The target was a PPM-type phosphatase domain-containing protein from an Acidobacteriota bacterium.

Target sequence: MAARHGQGSGRGQEAGGRLPARHPSGGRHHRDVRLQGGTLRSGGFSRPYKGLSICGDSFLIEEREGETLAAVIDGLGHGYESSVAAGRAVEVIREFADLSVGPLLLRVHQELRPTRGAAVGLMKIDQDGKGEFCGIGNIEVQALNGTPPSVFCLAGIVGHNLRTSKVMPVAMKPGDIYCLMSDGISTRGNLKSCLPGAPETVARRIVEHWGKDHDDATAVVLVYGEKPS

Starting minibinder sequence: MEELYEIFDKVFKKAQNEILKKYMPGYSKDTGKPDLDKGEVKPEKEDELFKELRKLNKKKNKLRQRLNDLEDKLEK

Predicted structure:
């Protein structure tokens, strides 16, 4: 199941090829017993500006061979043009999800030139909780539990103004919960109050309780838990 | 508590912008263009820029955590 373009609720997973793996064997696979480290769970939620049906924000979650790619995209402009930029970004990120976050961001930059551009934050985390972040614009990353990641966006606009970028390491420990969010989420409060819950439920609560009335709002929640022994 | 979070965000956004201003505009031995859209941080100064931004971000994270803790206590 491919990652979904986030204009509402839900997160996507895409099995390779066109054959559906409708019932993934994600329950008790023999490899689960042999893995060291933990398990990463993820979920996102996106809501358009109140009163509009077109959302200028998007998110994407891709899970492939032991790693998760999470993206938050905030298309610049309003209404249709913002949604065009965000939609194109999602297409590019999905198509090139195998690239590391740095080259992937640069590819998105190239492809968004005909659009108004976007703020983009990309995070990849593997089964051991190790990963990388690369972001341009104003995508915010906070810890809802555990140690905050030492990551941040640099100023710029993907597609237009990208002076420099930096790939920053991430290390999640069991119990860590991160939230990636567009600037439509108010930071004038403690988002930890939206815990506990499944990642998508927490993301929805964040958007519902802290989403600004006059902006598109998006949150992606990553939960790293201890792997069963 | 909302007003404290707002002041917090504004202070760190201003500090971040001052760091970026220090390292980014005006470094092009330019082609005569007034725009800095293709201006580059010189390689040796990129490390300094990122070290300063990383230090600011760590301080921001630490202080935000304390603000969250204070808010939790006040709501008891």
């Amino acid at each position: 199941m491919a990652a979904r373009h986030g204009q509402g609720s839900g997160r996507g997973q895409e099995a390779g090829g066109r054959l559906p793996a409708r019932h993934p064997s994600g329950g008790r696979h023999h490899r689960d017993v042999r893995l060291q480290g933990g398990t990463l769970r993820s979920g996102g939620f996106s809501r358009p500006y109140k009163g509009l049906s077109i959302c200028g924000d998007s998110f994407l979650i891709e899970e492939r061979e032991g790693e998760t790619l999470a993206a938050v995209i905030d298309g610049l402009g309003h209404g249709y043009e913002s949604s065009v930029a965000a939609g194109r970004a999602v297409e590019v990120i999905r198509e090139f999800a195998d690239l590391s976050v740095g080259p992937l961001l640069l590819r998105v930059h190239q492809e968004l030139r005909p659009t108004r551009g976007a703020a983009v934050g990309l995070m990849k985390i593997d089964q051991d909780g190790k990963g990388e972040f690369c972001g341009i614009g104003n995508i915010e990353v906070q810890a809802l539990n555990g140690t905050p990641p030492s990551v941040f966006c640099l100023a710029g606009i993907v597609g237009h103004n990208l002076r420099t970028s930096k790939v920053m390491p991430v290390a999640m420990k069991p119990g860590d919960i991160y939230c990636l969010m567009s600037d439509g989420i108010s930071t004038r409060g403690n988002l930890k109050s939206c815990l506990p819950g499944a990642p998508e439920t927490v993301a929805r609560r964040i958007v519902e309780h802290w989403g600004k009335d006059h902006d598109d709002a998006t949150a992606v929640v990553l939960v790293y838990g201890e792997k069963p022994s | 508590m909302e007003e404290l979070y707002e002041i917090f965000d504004k202070v760190f956004k201003k500090a971040q912008n001052e760091i970026l201003k220090k390292y980014m505009p005006g470094y092009s031995k330019d082609t005569g263009k007034p725009d800095l859209d293709k201006g580059e941080v010189k390689p040796e100064k990129e490390d300094e820029l990122f070290k300063e931004l990383r230090k600011l971000n760590k301080k921001k994270n630490k202080l935000r955590q304390r603000l969250n803790d204070l808010e939790d206590k006040l709501e008891k």

Every structure and every change in binding described here came from computation, not measurement.

## Candidate 1: positions 46 and 72

Here p.Glu46Trp and p.Asp72Glu together lowered predicted binding relative to the template, the best binder so far and at this point the starting design. In the binder's second helix, Glu46 had hydrogen-bonded to target Thr164, and Asp72 to target Asn190. Tryptophan removed one carboxylate and glutamate lengthened the reach of the other, so either bond could have suffered. The candidate could not be placed reliably on the target and was dropped.

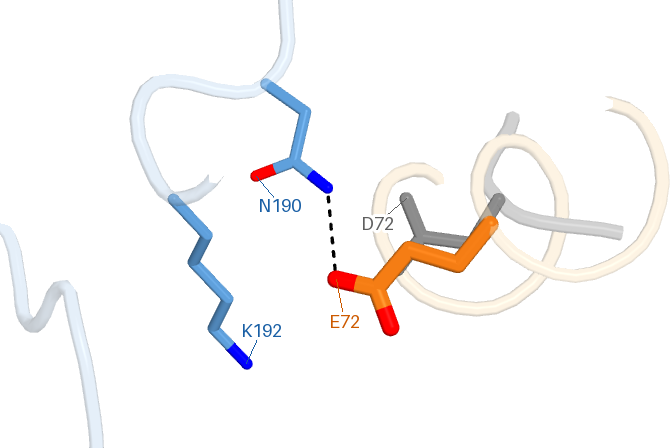
The p.Asp72Glu site is shown near target Asn190 and Lys192, with the old side chain gray, the new one orange and target residues blue. These views use one predicted model apiece and draw its polar contacts as dashes; the text counts only contacts that most of the models share.

## Candidate 2: position 54

In this binder, p.Arg54Lys did not appreciably alter predicted binding. Arg54, in the second helix, had only grazed target Ser150 and Phe152, whereas lysine rested against Phe152. Nearby, binder Phe50 traded target Leu154 for Phe152 and Met168. Exchanging one long, positive side chain for another seemed to matter little at this peripheral site, and the template stayed.

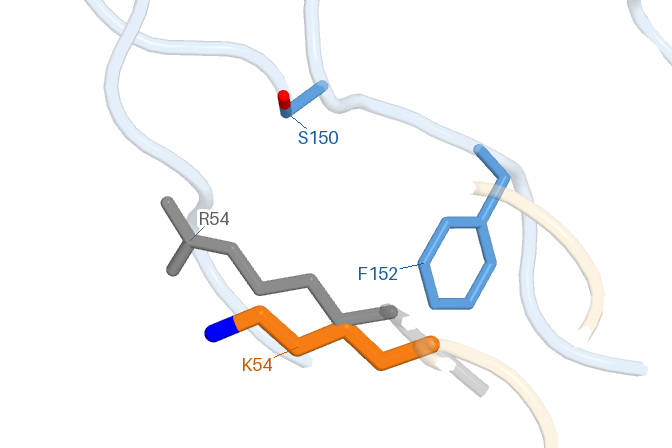
The p.Arg54Lys mutation is shown beside target Ser150 and Phe152.

## Candidate 3: positions 2, 64 and 71

Taken together, p.Glu2Asp, p.Arg64Lys and p.Glu71Met appeared to disfavor binding in the prediction. Glu2, in the first helix, had lain against target Arg188. In the second helix, Arg64 had contacted target Gln142 and Thr187 and hydrogen-bonded to the Thr187 backbone, while Glu71 bonded to the backbone of target Asn190. Aspartate has less reach, lysine lacks arginine's broad hydrogen-bonding group, and methionine is nonpolar. No trustworthy complex emerged to separate these effects, and none of the mutations was kept.

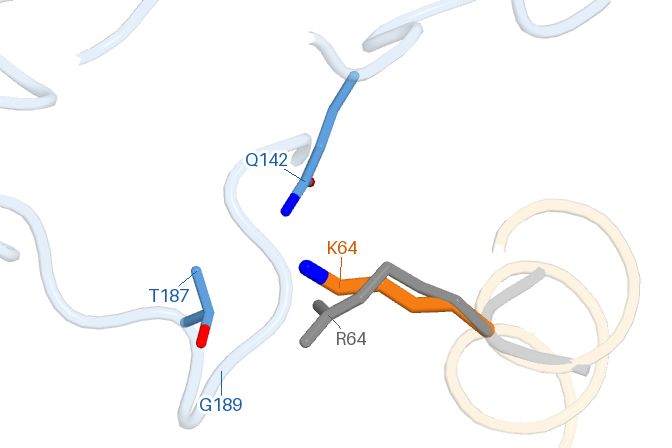
The p.Arg64Lys variant is laid onto the template's pose near target Gln142, Thr187 and Gly189.

## Candidate 4: positions 16 and 68

Here p.Gln16Ile with p.Asn68Thr lowered computed binding. Gln16, in the first helix, had brushed target Cys153, and Asn68, in the second, had sat against target Asn190. Both replacements branch close to the backbone, which helices tend to tolerate poorly. That remained only a possible explanation, since the binding geometry was uncertain. The template was unchanged.

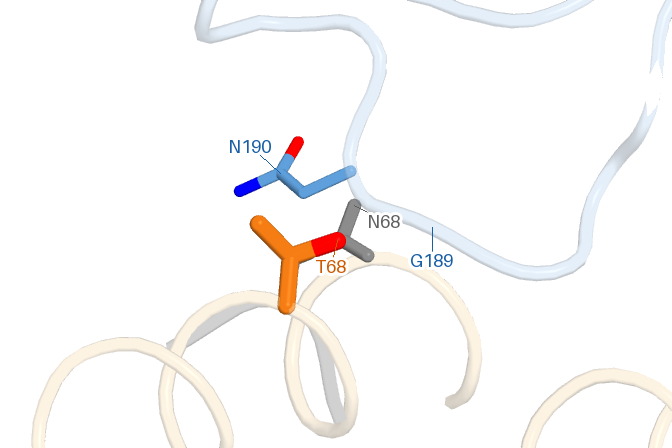
The p.Asn68Thr variant is overlaid on the template's pose beside target Gly189 and Asn190.

## Candidate 5: position 9

In this binder, p.Asp9Glu left predicted binding about where it was. Asp9, in the first helix, had hydrogen-bonded to target Thr187, and the longer glutamate kept that bond while also leaning against the threonine. Either acid apparently could serve this partner. A few contacts shifted elsewhere without net benefit, so Asp9 stayed.

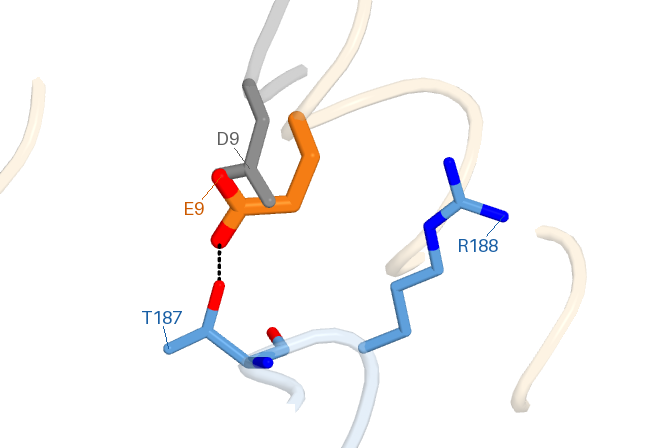
The p.Asp9Glu mutation is shown with target Thr187 and Arg188.

## Candidate 6: positions 46 and 53

Taken as a pair, p.Glu46Met and p.Leu53Phe appeared to disfavor modelled binding. Both lay in the second helix, where Glu46 had bonded to target Thr164 and Leu53 had nestled against target Phe152. Methionine, like tryptophan earlier, gave up the carboxylate, and the larger ring at 53 may have crowded an existing fit. Without a dependable structure, neither could be singled out, and both were discarded.

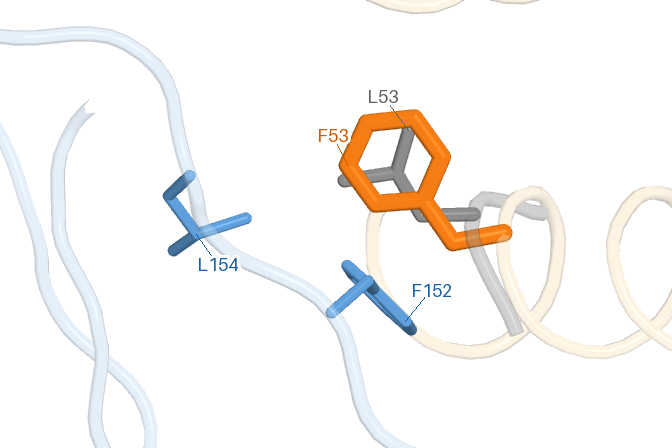
The p.Leu53Phe variant is placed on the template's pose near target Phe152 and Leu154.

## Candidate 7: positions 39, 54 and 64

Here p.Gly39Asp, p.Arg54Leu and p.Arg64Asn jointly lowered predicted binding. Gly39, in the loop between the binder's helices, had made only glancing contact with target Arg163, and Arg54 had been similarly marginal. Arg64 seemed to have the most to lose, because asparagine is probably too short to reach both target Gln142 and the Thr187 backbone. The candidate's placement was too uncertain to confirm this, and the template stood.

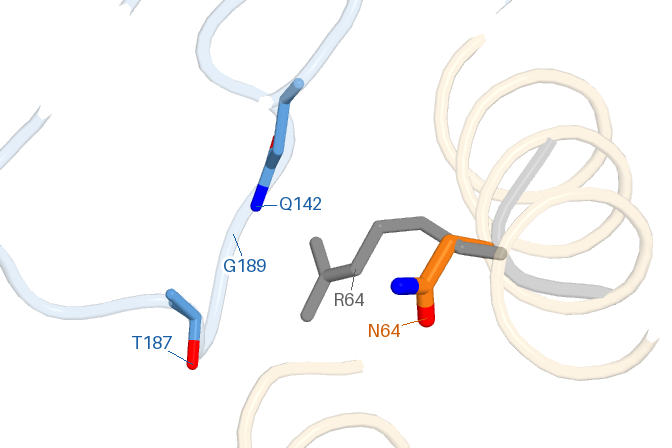
The p.Arg64Asn variant is superimposed on the template's pose with target Gln142, Thr187 and Gly189.

## Candidate 8: positions 5, 50 and 71

In this binder, p.Tyr5His, p.Phe50Lys and p.Glu71Asn together reduced expected binding. Tyr5, in the first helix, had covered target Arg188 and Gly189, while Phe50 had lain against target Leu154 and Lys166. Histidine offered a smaller ring, lysine risked repulsion from Lys166, and asparagine shortened the side chain that had reached the target's Asn190 backbone. All were plausible costs, but no reliable complex was obtained, and the set was dropped.

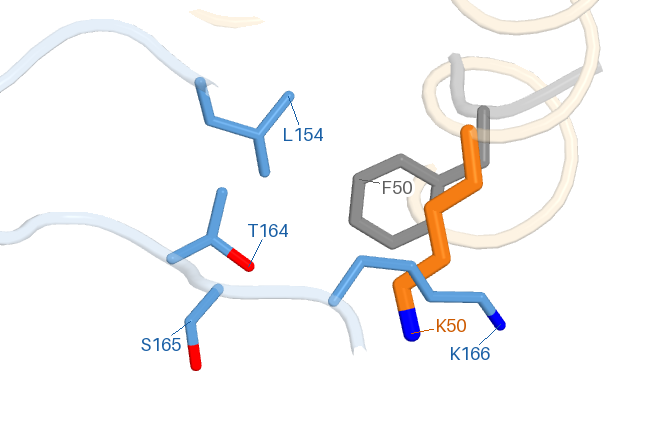
The p.Phe50Lys variant is laid onto the template's pose near target Leu154, Thr164, Ser165 and Lys166.

## Candidate 9: position 34

Taken on its own, p.Pro34Phe appeared to favor binding strongly in the prediction. Pro34, in the binder's loop, had made no lasting contact with the target. Phenylalanine settled against target Ala155, Asn161 and Arg163, and its backbone hydrogen-bonded to Asn161.

The mutation probably helped in two ways. An aromatic ring supplies a broad surface for covering alanine and the hydrocarbon parts of polar side chains. Replacing proline also loosens the backbone and restores an amide hydrogen that can form bonds. This candidate became the template.

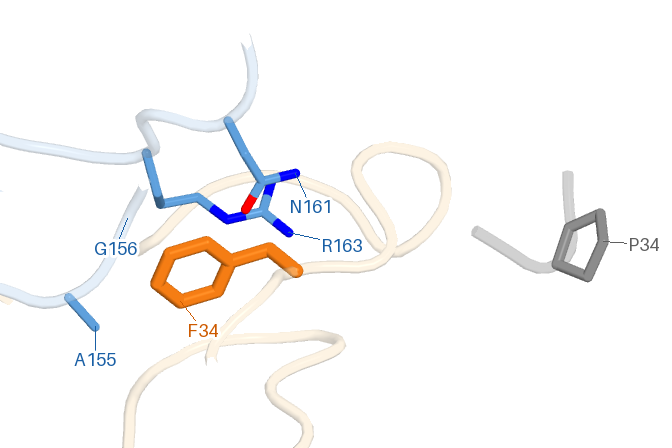
The p.Pro34Phe mutation is shown with target Ala155, Gly156, Asn161 and Arg163, the old binder laid onto the new pose.

## Candidate 10: positions 2, 36 and 60

Here p.Glu2Asp, p.Leu36Glu and p.Lys60Ile lowered predicted binding sharply. Glu2 had touched target Arg188, and loop residue Leu36 had skimmed target Asn161 and Arg163. Lys60, in the second helix, had formed a salt bridge with target Glu140, which uncharged isoleucine could not replace. Losing that pairing was a reasonable suspect, though the mutations were not separated and no credible arrangement was found. The template was retained.

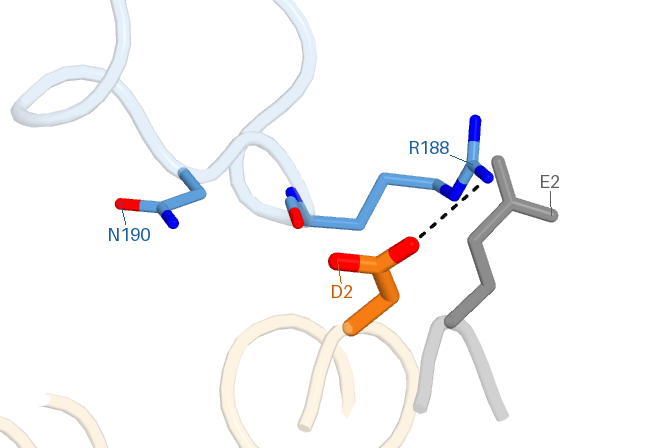
The p.Glu2Asp site is shown near target Arg188 and Asn190.

## Candidate 11: positions 33 and 57

In this binder, p.Lys33Leu with p.Asn57Ala boosted predicted binding. In the loop, Lys33 had contacted target Ile157 and Asn161, and leucine kept both while adding Gly156. In the second helix, alanine preserved Asn57's contact with target Phe152, and neighboring binder Lys58 came to rest on target Ser150. Leucine plausibly suited the nonpolar Ile157 better than lysine did, and alanine favors helices, so either could have contributed. Both entered the template.

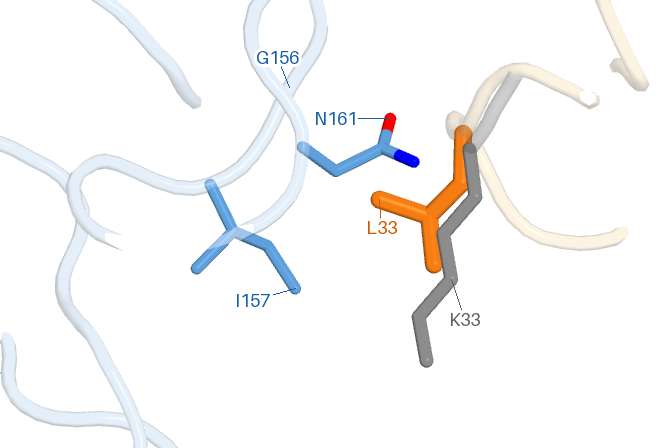
The p.Lys33Leu mutation is shown against target Gly156, Ile157 and Asn161.

## Candidate 12: position 40

Taken on its own, p.Glu40Asp appeared to disfavor computed binding. Glu40, in the loop, had lain against target Arg163, and aspartate kept that contact and added a salt bridge. However, binder Tyr27 lost touch with target Ala155, and the backbone of binder Asp35 lost its hydrogen bond to Arg163. The shorter acid may have gained its charge pairing at the expense of the surrounding loop's fit. The template kept Glu40.

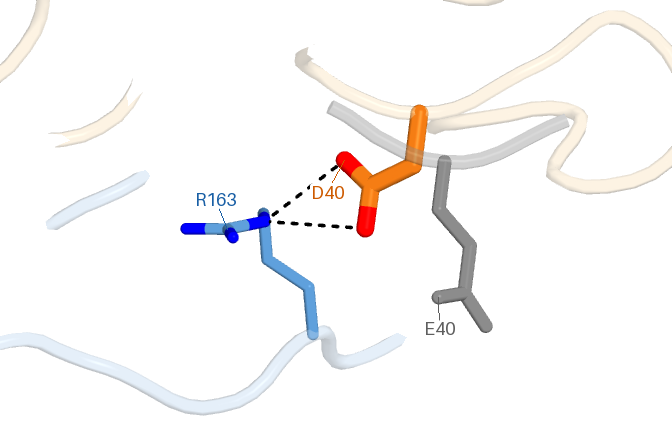
The p.Glu40Asp mutation is shown beside target Arg163.

## Candidate 13: positions 35, 61 and 64

Here p.Asp35Glu, p.Asn61Val and p.Arg64Tyr lowered predicted binding by a wide margin. Asp35 had bonded to target Arg163 through its backbone, which glutamate could in principle still do. Asn61, in the second helix, had touched target Pro148 and hydrogen-bonded to the Pro149 backbone, something a valine side chain cannot do. Tyrosine replaced Arg64's flexible reach toward the target's Thr187 backbone with a rigid ring. The complex could not be modelled with confidence, leaving these as inferences, and the candidate was set aside.

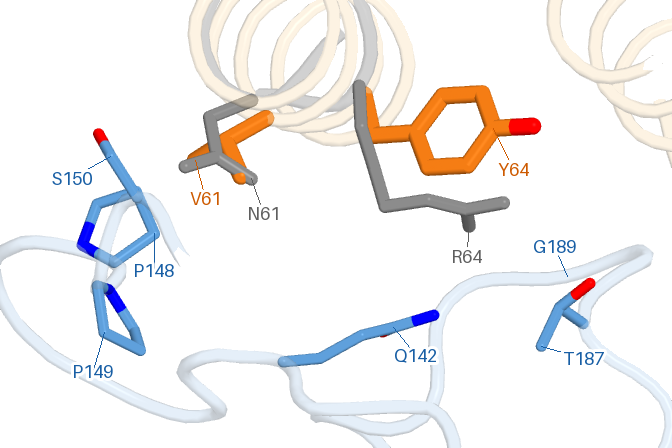
The variant with p.Asn61Val and p.Arg64Tyr is overlaid on the template's pose near target Gln142, Pro148, Pro149, Ser150, Thr187 and Gly189.

## Candidate 14: positions 33 and 34

In this binder, p.Leu33Lys and p.Phe34Pro, which restored the starting residues, greatly reduced predicted binding. Lysine held target Ile157 but lost Gly156 and Asn161. Proline touched only target Arg163, giving up Ala155 and the contacts with Asn161, including the backbone hydrogen bond. Binder Tyr27 and Asp35 also lost their holds on the target. This agreed with candidate 9 in marking this stretch of loop as an anchor, and Leu33 and Phe34 stayed.

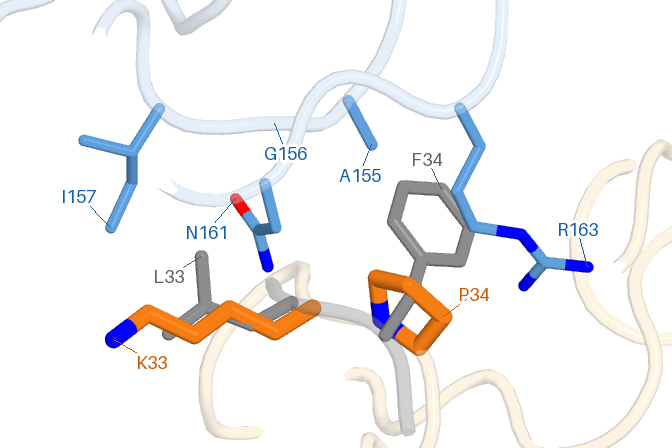
The p.Phe34Pro and p.Leu33Lys mutations are shown with target Ala155, Gly156, Ile157, Asn161 and Arg163.

## Candidate 15: positions 2, 5 and 40

Taken together, p.Glu2Ser, p.Tyr5Gln and p.Glu40Asp appeared to disfavor modelled binding heavily. Serine and glutamine both still touched target Arg188, but glutamine lost Tyr5's contact with Gly189. Binder Arg64 and Glu71 also lost their hydrogen bonds to the target's Thr187 and Asn190 backbones. Asp40 again paired with target Arg163 while binder Asp35 let go. Because the drop exceeded that for p.Glu40Asp alone, the first-helix mutations probably added to it, perhaps by loosening the fit around Arg188. None was adopted.

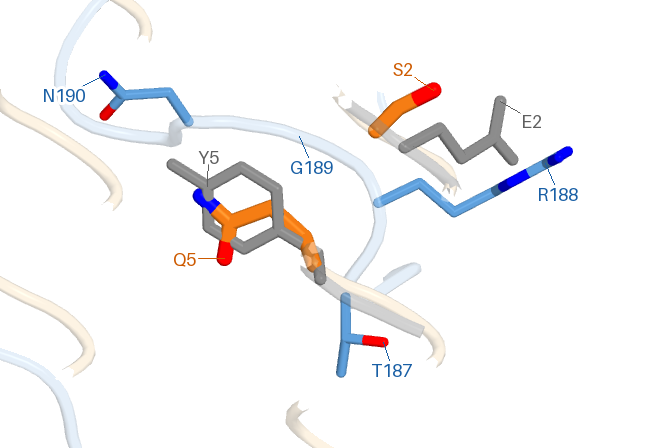
The p.Tyr5Gln and p.Glu2Ser mutations are shown near target Thr187, Arg188, Gly189 and Asn190.

## Candidate 16: positions 39 and 41

Here the loop mutations p.Gly39Asn and p.Val41Asn lowered predicted binding steeply. In the template, Gly39's backbone had hydrogen-bonded to target Arg163, while Val41 had no persistent target contact. Asn39 lay against Arg163 without that bond, Asn41 merely brushed it, and binder Asp35 lost its backbone bond too. Glycine may have allowed a turn that larger residues disfavor, which would also fit candidate 7, although neither candidate isolated it. The template was kept.

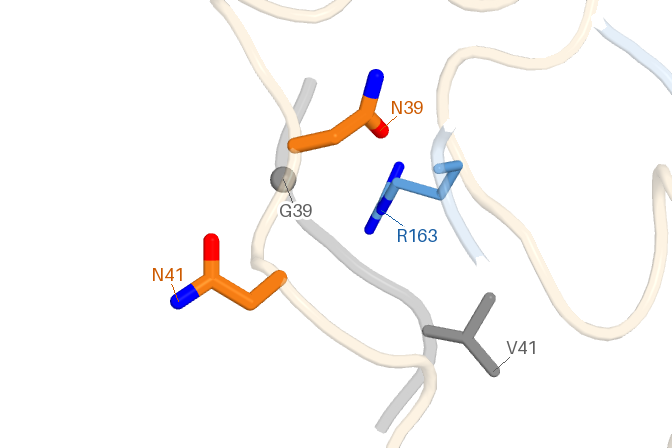
The p.Gly39Asn and p.Val41Asn mutations are shown around target Arg163.

## Candidate 17: positions 33 and 41

In this binder, p.Leu33Phe with p.Val41Ile did not noticeably alter expected binding. Phenylalanine retained target Ile157 and Asn161 but not Gly156, and isoleucine, like valine, made no regular contact. Binder Met24 gained target Thr164, while binder Asp35 lost its bond to target Arg163, suggesting that this bond was not essential. Position 33 seemed to accept either hydrophobic residue, and the template remained as it was.

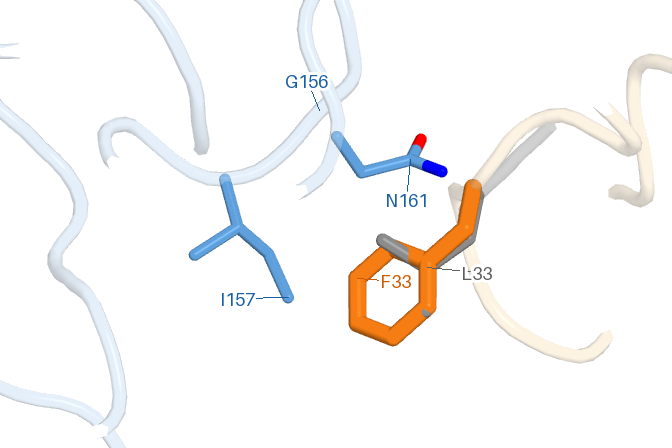
The p.Leu33Phe mutation is shown beside target Gly156, Ile157 and Asn161.

## Candidate 18: positions 36, 40 and 54

Taken as a set, p.Leu36Phe, p.Glu40Asp and p.Arg54Leu appeared to favor binding in the prediction. Phe36 extended Leu36's contact with target Arg163 to include Leu162, and Asp40 added its salt bridge to Arg163. Leu54 sat against target Ser150, which arginine had only grazed. Binder Glu46 also paired with Arg163, and binder Phe50 traded target Leu154 for Ser165. Binder Phe34 lost its close fit against target Asn161 but kept the hydrogen bond, and the Asp35 bond disappeared.

Since p.Glu40Asp alone had lowered predicted binding, the gain probably depended on the added nonpolar surface at 36 or 54, or on the combination. All three were carried forward.

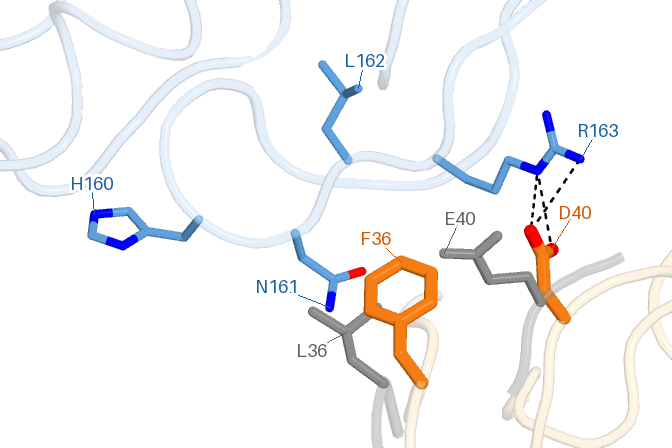
The p.Leu36Phe and p.Glu40Asp mutations are shown with target His160, Asn161, Leu162 and Arg163.

## The resulting binder and its target

Candidate 18 was the best design overall, with a confidently modelled interface and much stronger predicted binding than the start. It carried p.Lys33Leu, p.Pro34Phe, p.Leu36Phe, p.Glu40Asp, p.Arg54Leu and p.Asn57Ala.

Final sequence: MEELYEIFDKVFKKAQNEILKKYMPGYSKDTGLFDFDKGDVKPEKEDELFKELLKLAKKKNKLRQRLNDLEDKLEK

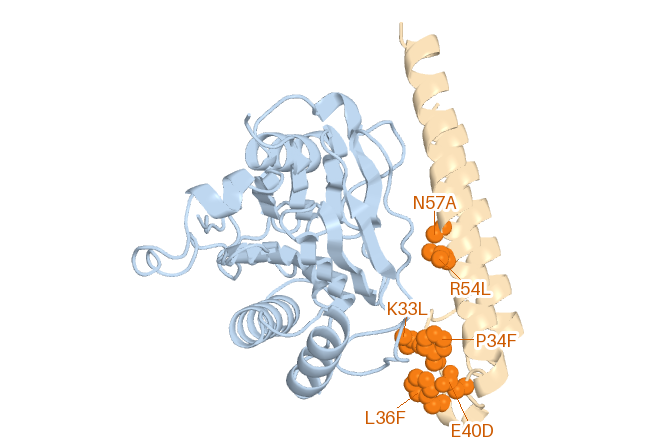
The whole final complex is shown with the target pale blue, the binder pale orange and side chains that differ from the start as orange spheres.

Above all, the predictions favored a hydrophobic binder loop against the target loop from Ala155 to Arg163. The clearest preference was phenylalanine over proline at binder position 34. Leucine or phenylalanine at 33 covered target Ile157, and phenylalanine at 36 covered target Leu162 and Arg163. Acids at binder positions 40 and 46 paired with Arg163, although Asp40 appeared in an improved design only alongside other mutations.

Along the helices, where the evidence came mostly from combined mutations, the predictions favored keeping the existing contacts. These included nonpolar binder Phe50 and Leu53 at target Phe152, binder Lys60 opposite target Glu140, and binder Asn61, Arg64 and Glu71 bonding to the target backbone at Pro149, Thr187 and Asn190. Around target Thr187 and Arg188, they favored an aromatic residue at binder position 5 and acids at 2 and 9, with Glu6 supplying a salt bridge.

The predictions argued against combinations that replaced binder Gly39, Tyr5 or Arg64, or that put nonpolar side chains where hydrogen bonds and charge pairs had been. They also gave no support for adding a salt bridge at the cost of the contacts around it.